Designing a minibinder for N-(5'-phosphoribosyl)anthranilate isomerase

The target is N-(5'-phosphoribosyl)anthranilate isomerase from the Terrabacteria group.

Target sequence: MWVKICGIRTPEAARAAAEAGADAVGFVFAPSRRQVAPEEARRLGGHLPPGVARVGVFVDLPVAQVVAVARAAGLTHVQLHGDEPPEVLEALPLPVIKGVRLAGRDDLSRLLEYTRAWGILVEPRVSGQAGGTGVALDRVLGREARDLLRRHGYTGKFILAGGLDPDTVAEAVRAVGPDGVDVSSGVETGGQKDPDKIRAFVRSAREGTRP

Starting binder: SKKLREIWRELWDKPPDAFVNIALLIAELMEENPDYEKVEKYLEQIVKKGGEEEFEKIFEELLRLSIPTEKRKEKKEKVKKLLKKVKKKVKKKR

Predicted starting complex, target first:
């Protein structure tokens, strides 16, 4: 189970994610309480082993700006979390995760537009909001998304996000069958990353893969 | 496009300062009304770091792939004028 801890802003949180055995951390470069500067993300990445992915989260920025930030921040992956058209994926020099927001079955066909992505991350669509709302994706819809992508030959990572925490992620993994999971607020206490919750989340996510 | 990705990948292994300033320059030119004081500053950094030859090799193709046809000619000419100015300025200070 591939596990990403998103919204890293402090050396303590970066070290906690690494020590917990997370596969990736996320840095947010869009307007958010979790936003960081590129140079700050680079310094935070210095607390991570070489094998941990540094994922930058962007919303509707020009390719050249994404590329500039990605190089300055030392990113290994780019997550596009806006309404970026599929051709933006093809212009980027790093592996791309495309975030897709789902409200119902009518949204599933949008996933097929992004099958060139290294990964597709699904989360619930909440009116007027970007990701990170804490609302959970319907498990049946998440399973249908996974099945649709596999039927169409998608070999990239299918990543489940939205409303996950240490207590819910094992059930979510069993019900949806994702290749990875993503969490932000579900491992926070008082708006700060909580090392105990990060450890519990990573453990529980991987327990969900056991029969 | 694949061609645009190939250009960014080729540049990715270049020194970070040169790469970042080329990318920031292109990003500014993608604005509706570019700030050419910023563009000049990016060009100064490119030239000071010895990146002007690499920039000249790839600029027209980056512009073609990143900027709509109708705006491309004006932006291209402004950048060429600024590059000549910057080259003279940097050479006088060496």
């Amino acid at each position: 189970m591939w596990v990403k801890i998103c919204g890293i802003r402090t050396p303590e949180a970066a070290r906690a994610a690494a020590e917990a055995g997370a596969d990736a951390v996320g840095f947010v470069f869009a307007p958010s309480r979790r936003q960081v500067a590129p140079e700050e993300a680079r310094r935070l990445g210095g607390h991570l082993p070489p094998g941990v992915a540094r994922v930058g989260v962007f919303v509707d920025l020009p390719v050249a700006q994404v590329v500039a930030v990605a190089r300055a921040a030392g990113l290994t992956h780019v997550q596009l979390h806006g309404d970026e058209p599929p051709e933006v994926l093809e212009a980027l020099p790093l592996p791309v995760i495309k975030g897709v927001r789902l409200a119902g079955r009518d949204d599933l066909s949008r996933l097929l537009e992004y099958t060139r992505a290294w990964g597709i991350l699904v989360e619930p669509r909440v009116s007027g909001q970007a990701g990170g709302t804490g609302v959970a994706l319907d498990r049946v819809l998440g399973r249908e998304a996974r099945d649709l992508l596999r039927r169409h030959g998608y070999t990239g990572k299918f990543i489940l996000a939205g409303g996950l925490d240490p207590d819910t992620v094992a059930e979510a993994v069993r019900a949806v069958g994702p290749d990875g999971v993503d969490v932000s607020s579900g491992v926070e206490t008082g708006g700060q990353k909580d090392p105990d919750k990060i450890r519990a989340f990573v453990r529980s996510a991987r327990e969900g893969t056991r029969p | 496009s694949k061609k645009l990705r190939e250009i960014w990948r080729e540049l990715w292994d270049k020194p970070p300062d040169a790469f970042v300033n080329i990318a920031l320059l292109i990003a500014e030119l993608m604005e509706e009304n570019p700030d050419y004081e910023k563009v000049e500053k990016y060009l100064e950094q490119i030239v000071k770091k010895g990146g002007e030859e690499e920039f000249e090799k790839i600029f027209e193709e980056l512009l073609r792939l990143s900027i709509p046809t109708e705006k491309r000619k004006e932006k291209k000419e402004k950048v060429k004028k600024l590059l000549k100015k910057v080259k003279k300025k940097v050479k006088k200070k060496r």

Every structure and outcome here is a computed prediction, with no experiment to confirm it.

1. Q: Binder A23, in helix 2, rests on target A68. Is predicted binding preserved, improved or reduced by A to L at position 23? A: Greatly reduced relative to the template, meaning the best design so far. No reliable pose emerges, perhaps because leucine needs more room than this spot offers.

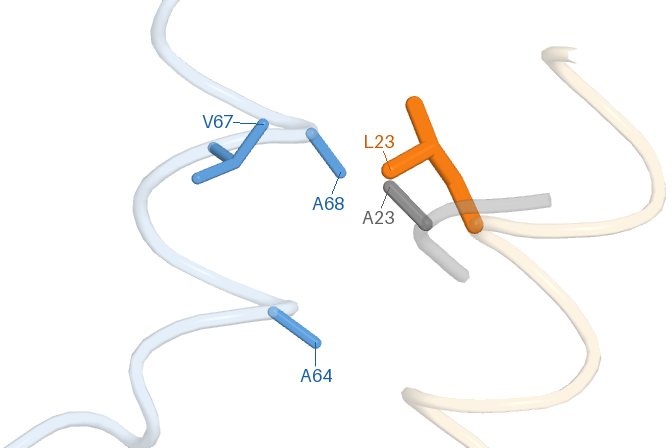
A to L at position 23 by target A64, V67 and A68, with the old side chain gray, the new orange and the target blue. Dashes in these pictures mark polar contacts in a single prediction; the text goes by what most predictions agree on, which may be fewer bonds.

2. Q: May I ask whether A to Q at position 23, again facing target A68, loosens the predicted hold? A: Yes, severely. The model cannot place the binder with confidence. Glutamine is polar and much longer than alanine, and probably suits this close, nonpolar contact poorly.

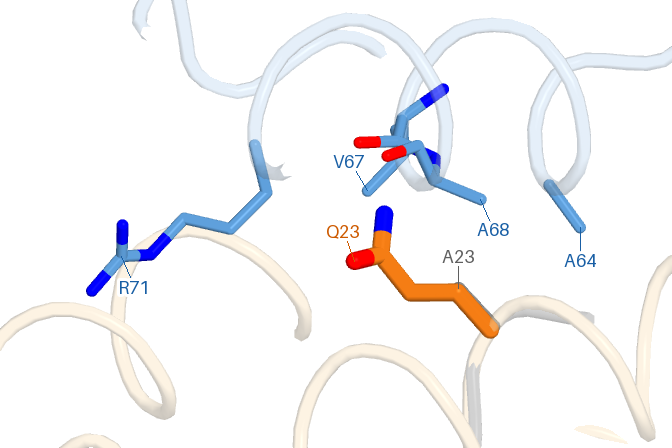
A to Q at position 23, overlaid on the template's pose, with target A64, V67, A68 and R71.

3. Q: Binder L4, in helix 1, lies against target A91. Which word fits predicted binding after L to W at position 4, stronger or weaker? A: Much weaker. The pose becomes uncertain, suggesting that the broad, rigid indole cannot settle where leucine does.

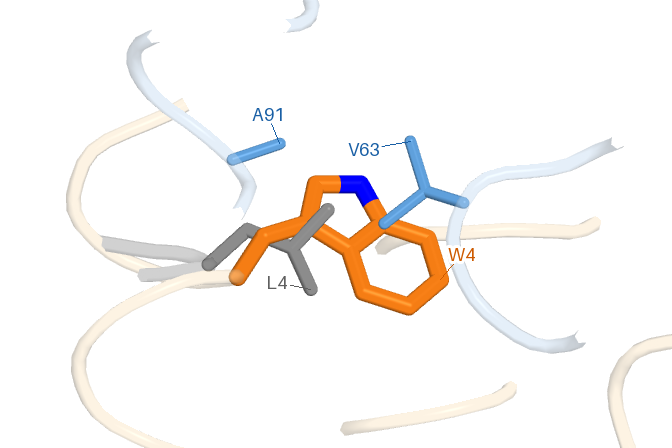
L to W at position 4, beside target V63 and A91.

4. Q: Binder F19, in helix 2, contacts target V67 and R71. Is F to Y at position 19 predicted to be better, worse or a tie? A: Far worse, with no dependable pose. Tyrosine adds only a hydroxyl, which may be crowded or buried without a hydrogen-bond partner.

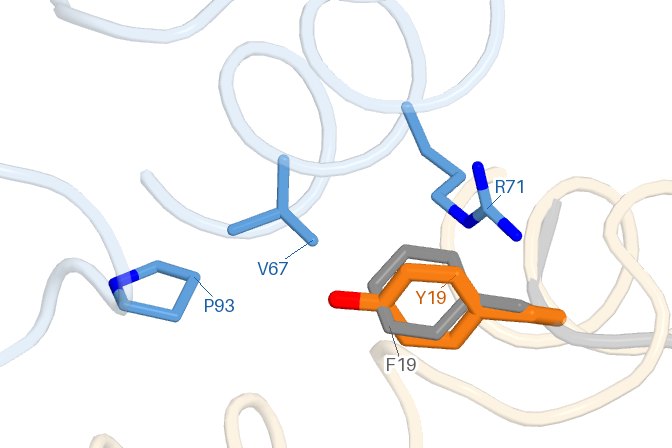
F to Y at position 19, near target V67, R71 and P93.

5. Q: What does A to G at position 23, the binder's contact with target A68, do to predicted binding? A: It impairs it, though less than leucine or glutamine does. Glycine only grazes target A64, Q65 and A68. Removing the methyl likely costs packing and makes the helix more flexible.

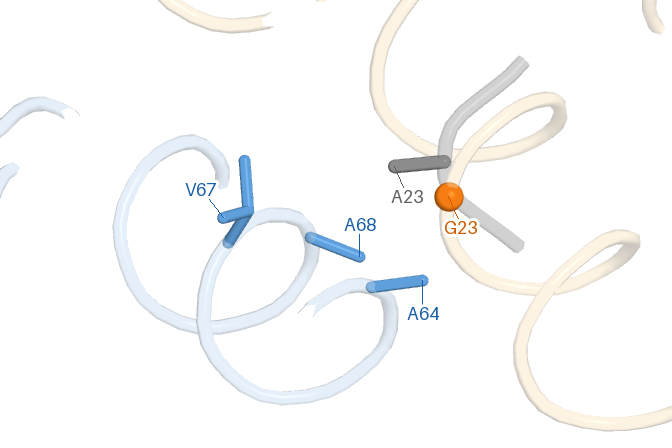
A to G at position 23, with target A64, V67 and A68.

6. Q: Binder V20, in helix 2, touches target R71 and A72. Is predicted binding lost with V to A at position 20? A: Yes, it declines sharply, and no convincing pose is found. Alanine may be too short to supply the packing that valine gives this template.

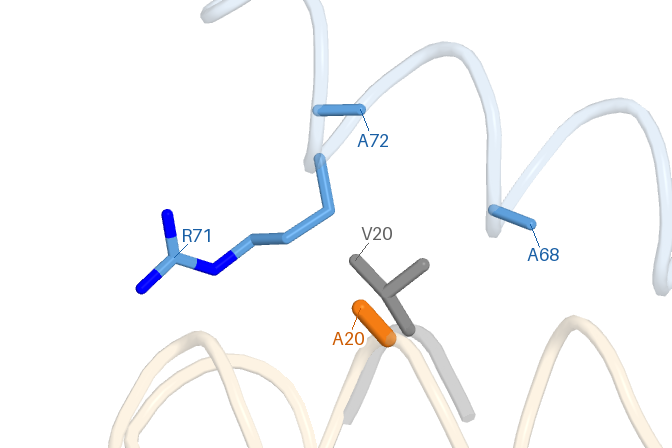
V to A at position 20, facing target A68, R71 and A72.

7. Q: Binder W12, in helix 1, covers target A70, R71, P93 and L94, and its backbone hydrogen-bonds to R71. Is predicted binding preserved, improved or reduced by W to T at position 12? A: Greatly reduced, leaving the pose unresolved. Small, polar threonine presumably cannot span the largely nonpolar patch between the target's helix and loop.

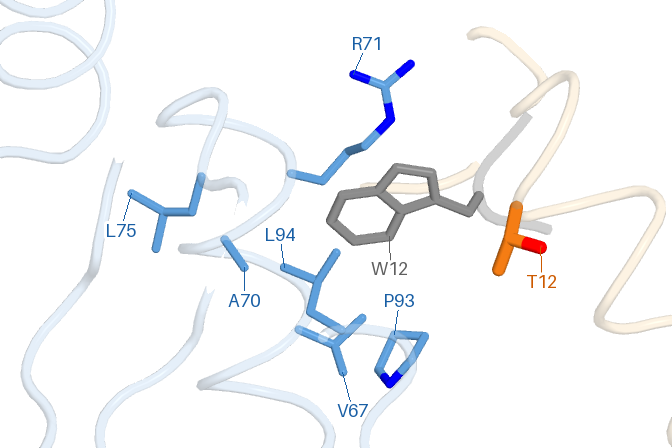
W to T at position 12, overlaid on the template's pose, with target A70, R71, P93 and L94.

8. Q: Binder R5, in helix 1, packs against target E90, A91 and L92 and hydrogen-bonds to the E90 backbone. Might I ask whether R to Y at position 5 loosens the predicted hold? A: Yes, the hold is reduced. Tyrosine keeps all three neighbours but drops the hydrogen bond, and binder P16 leaves target R71. Arginine's flexible reach to a backbone oxygen seems to matter.

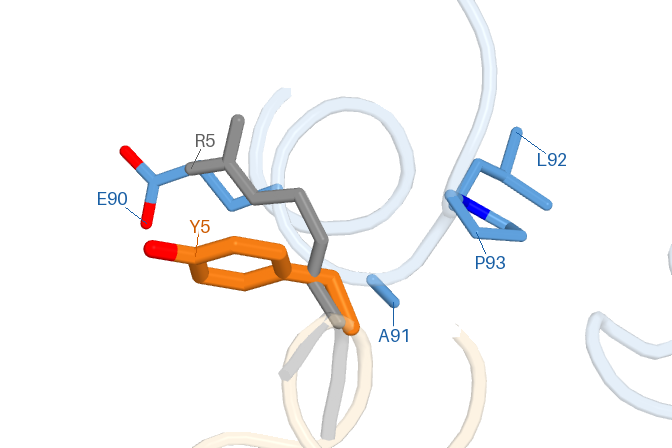
R to Y at position 5, alongside target E90, A91, L92 and P93.

9. Q: With A to M at position 23, replacing the methyl that meets target A68, is predicted binding stronger or weaker? A: Much weaker, and the binder's placement is uncertain. Even a flexible, nonpolar chain fares badly, so size is the likely problem. Alanine beats both the larger residues and glycine.

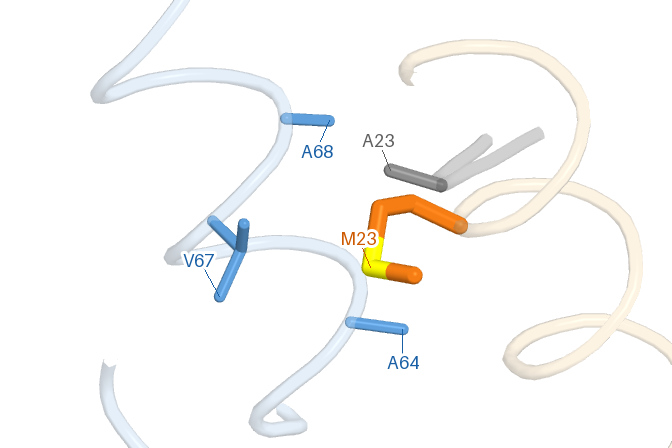
A to M at position 23, near target A64, V67 and A68.

10. Q: Binder S66, in helix 4, has no steady contact with the target. Is S to E at position 66 predicted to be better, worse or a tie? A: Far better, and this variant becomes the template. E66 packs against target P62 and hydrogen-bonds to the V63 backbone. Its carboxylate probably caps the start of that target helix, beyond serine's reach. Binder W8 gains contact with V63 and a hydrogen bond to the A91 backbone, and binder K14's backbone bonds to R71. Meanwhile, binder V20 leaves R71 and A72, and binder A23 leaves A68.

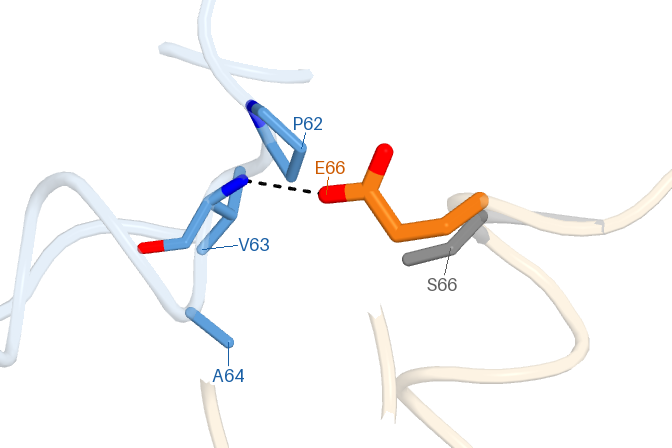
S to E at position 66, with the old binder overlaid on the new pose, by target P62, V63 and A64.

11. Q: Binder K49, in helix 3, makes no lasting target contact. What does K to N at position 49 do to predicted binding? A: It impairs it. Asparagine stays off the target too, but contacts shift elsewhere: binder L62 and E66 gain packing on target V63 while binder W8 loses it, and binder K14 and P16 release R71. The cause may be indirect, since asparagine favors helices less than lysine does.

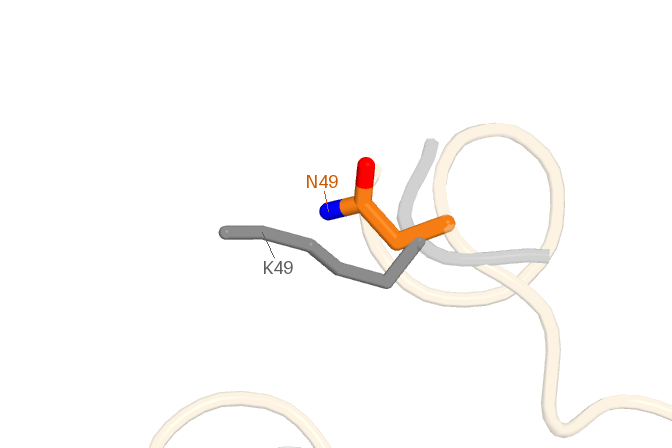
K to N at position 49, with the old binder overlaid on the new pose and no target residue close enough to draw.

12. Q: Binder I26, in helix 2, sits against target A64. Is predicted binding lost with I to L at position 26? A: Yes, it falls steeply. Leucine merely brushes A64. Binder A23 and A27 gain contacts, but the hydrogen bonds from binder W8 and K14 disappear, as does binder P16's contact with R71. The different branching may shift how the helix sits.

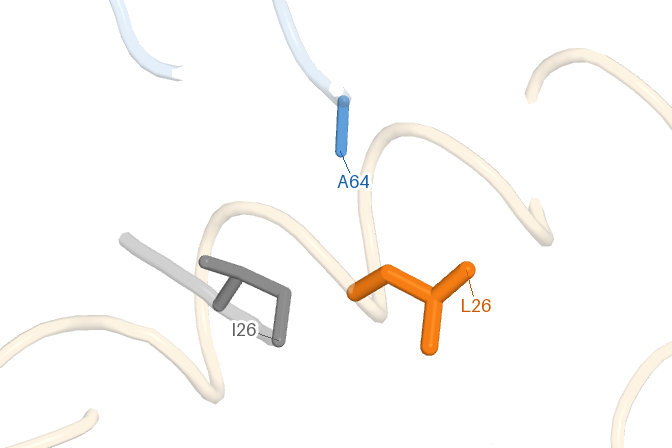
I to L at position 26, opposite target A64.

13. Q: Binder P15, in the loop before helix 2, has no stable target contact. Is predicted binding preserved, improved or reduced by P to Q at position 15? A: Greatly reduced, with no trustworthy pose. Direct contacts do not explain this, but proline may stiffen the turn that presents binder K14 and P16 to target R71.

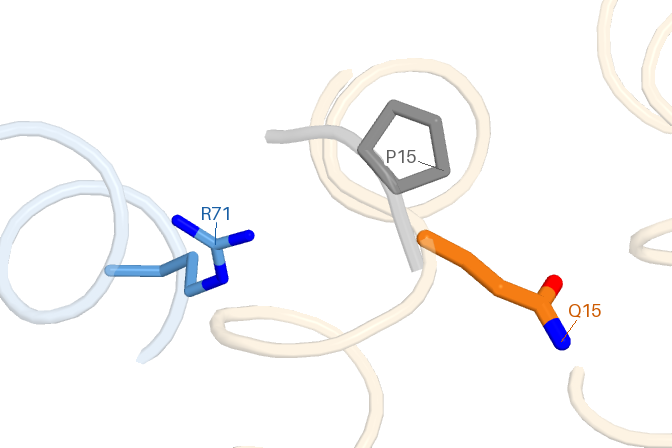
P to Q at position 15, overlaid on the template's pose, near target R71.

14. Q: In the template carrying E66, binder F19 touches target V67, A68 and R71. May I ask whether F to Y at position 19 loosens the predicted hold here? A: Yes, severely, and the pose is again in doubt. As in round 4, the hydroxyl appears too bulky or too polar for this spot.

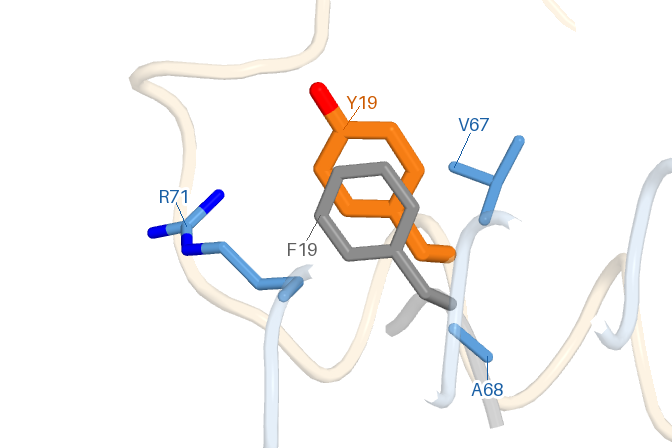
F to Y at position 19, with target V67, A68 and R71.

15. Q: Binder S1, at the chain's tip, lightly touches target E87, E90 and A91. After S to W at position 1, is predicted binding stronger or weaker? A: Much weaker, without a credible pose. Such faint contacts explain little, though a large aromatic may sit poorly beside two glutamates.

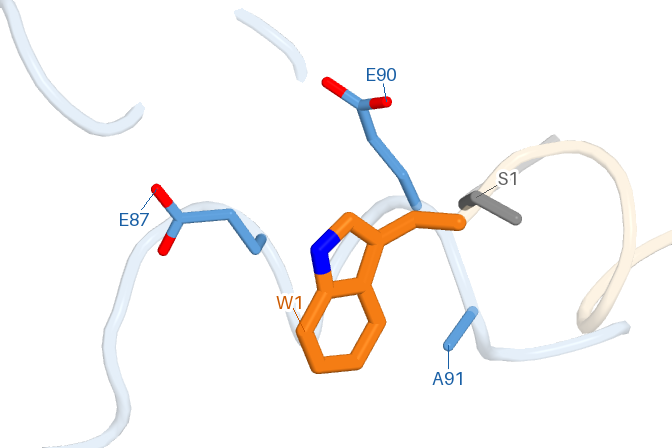
S to W at position 1, by target E87, E90 and A91.

16. Q: Binder G51, in helix 4, has no regular contact with the target. Is G to A at position 51 predicted to be better, worse or a tie? A: Far worse. Alanine makes no steady contact either. Binder V20 and A23 regain their original partners, while binder W8 loses its V63 contact and A91 hydrogen bond, and binder F19 leaves A68. Glycine may allow a backbone shape that keeps the helices suitably arranged.

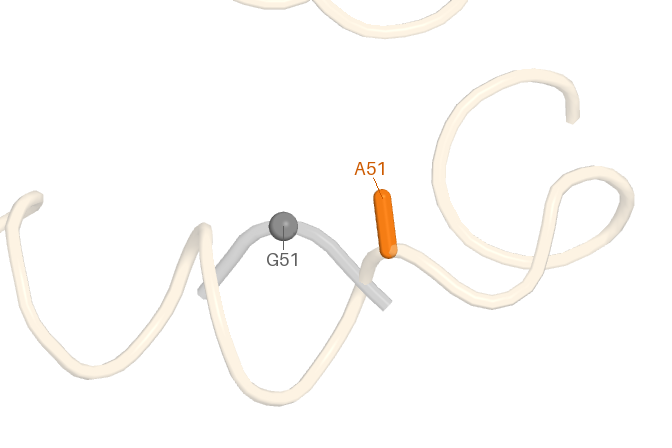
G to A at position 51, with no target residue close enough to draw.

17. Q: Binder F19 still contacts target V67, A68 and R71. What does F to I at position 19 do to predicted binding? A: It enhances it, and the mutation is kept. Isoleucine retains V67 and A68 but gives up R71. Binder I26 and L62 lose target A64, and binder L65 loses V63, so added contact is not the explanation. A compact, nonpolar side chain may simply fit better than either aromatic ring.

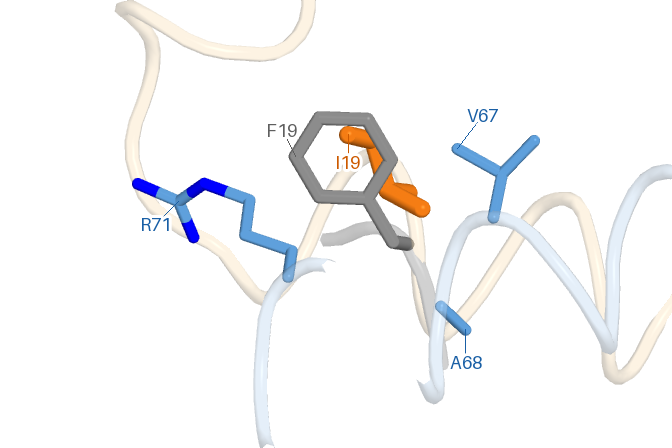
F to I at position 19, against target V67, A68 and R71.

The best design combines S to E at position 66 with F to I at position 19. Its interface is modelled with confidence, and its predicted binding is far better than the starting binder's.

Final binder: SKKLREIWRELWDKPPDAIVNIALLIAELMEENPDYEKVEKYLEQIVKKGGEEEFEKIFEELLRLEIPTEKRKEKKEKVKKLLKKVKKKVKKKR

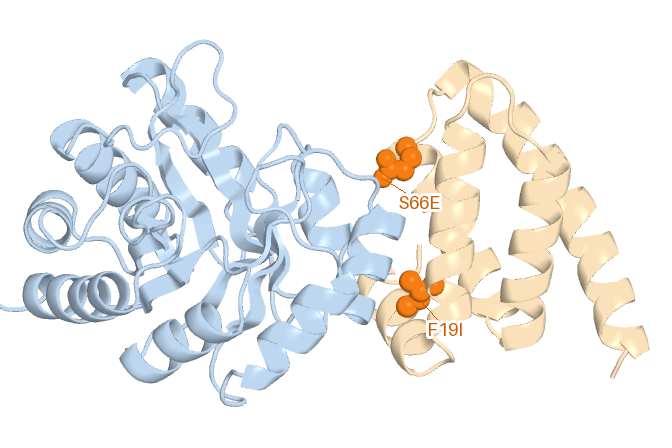
The final complex, with the target pale blue, the binder pale orange and the side chains changed from the start as orange spheres.

The predictions favor nonpolar packing along the target helix from V63 to R71 and the nearby loop at P93 and L94, edged by hydrogen bonds to the target's backbone. Binder W8 and W12 supply broad aromatic surfaces, L4 meets A91, and M30 meets P62. Position 19 does best with compact isoleucine against V67 and A68, and position 23 with alanine. Long polar side chains suit the edges: glutamate at 66 reaches the V63 backbone, and arginine at 5 ends up bonded to the backbones of L89 and L92.

The predictions disfavor enlarging or removing the side chain at binder position 23, tyrosine at 5 or 19, tryptophan at 1 or 4, and trimming W12 or V20. They also favor keeping binder P15, I26, K49 and G51, which have no steady target contact in the final design but may shape the surface that does.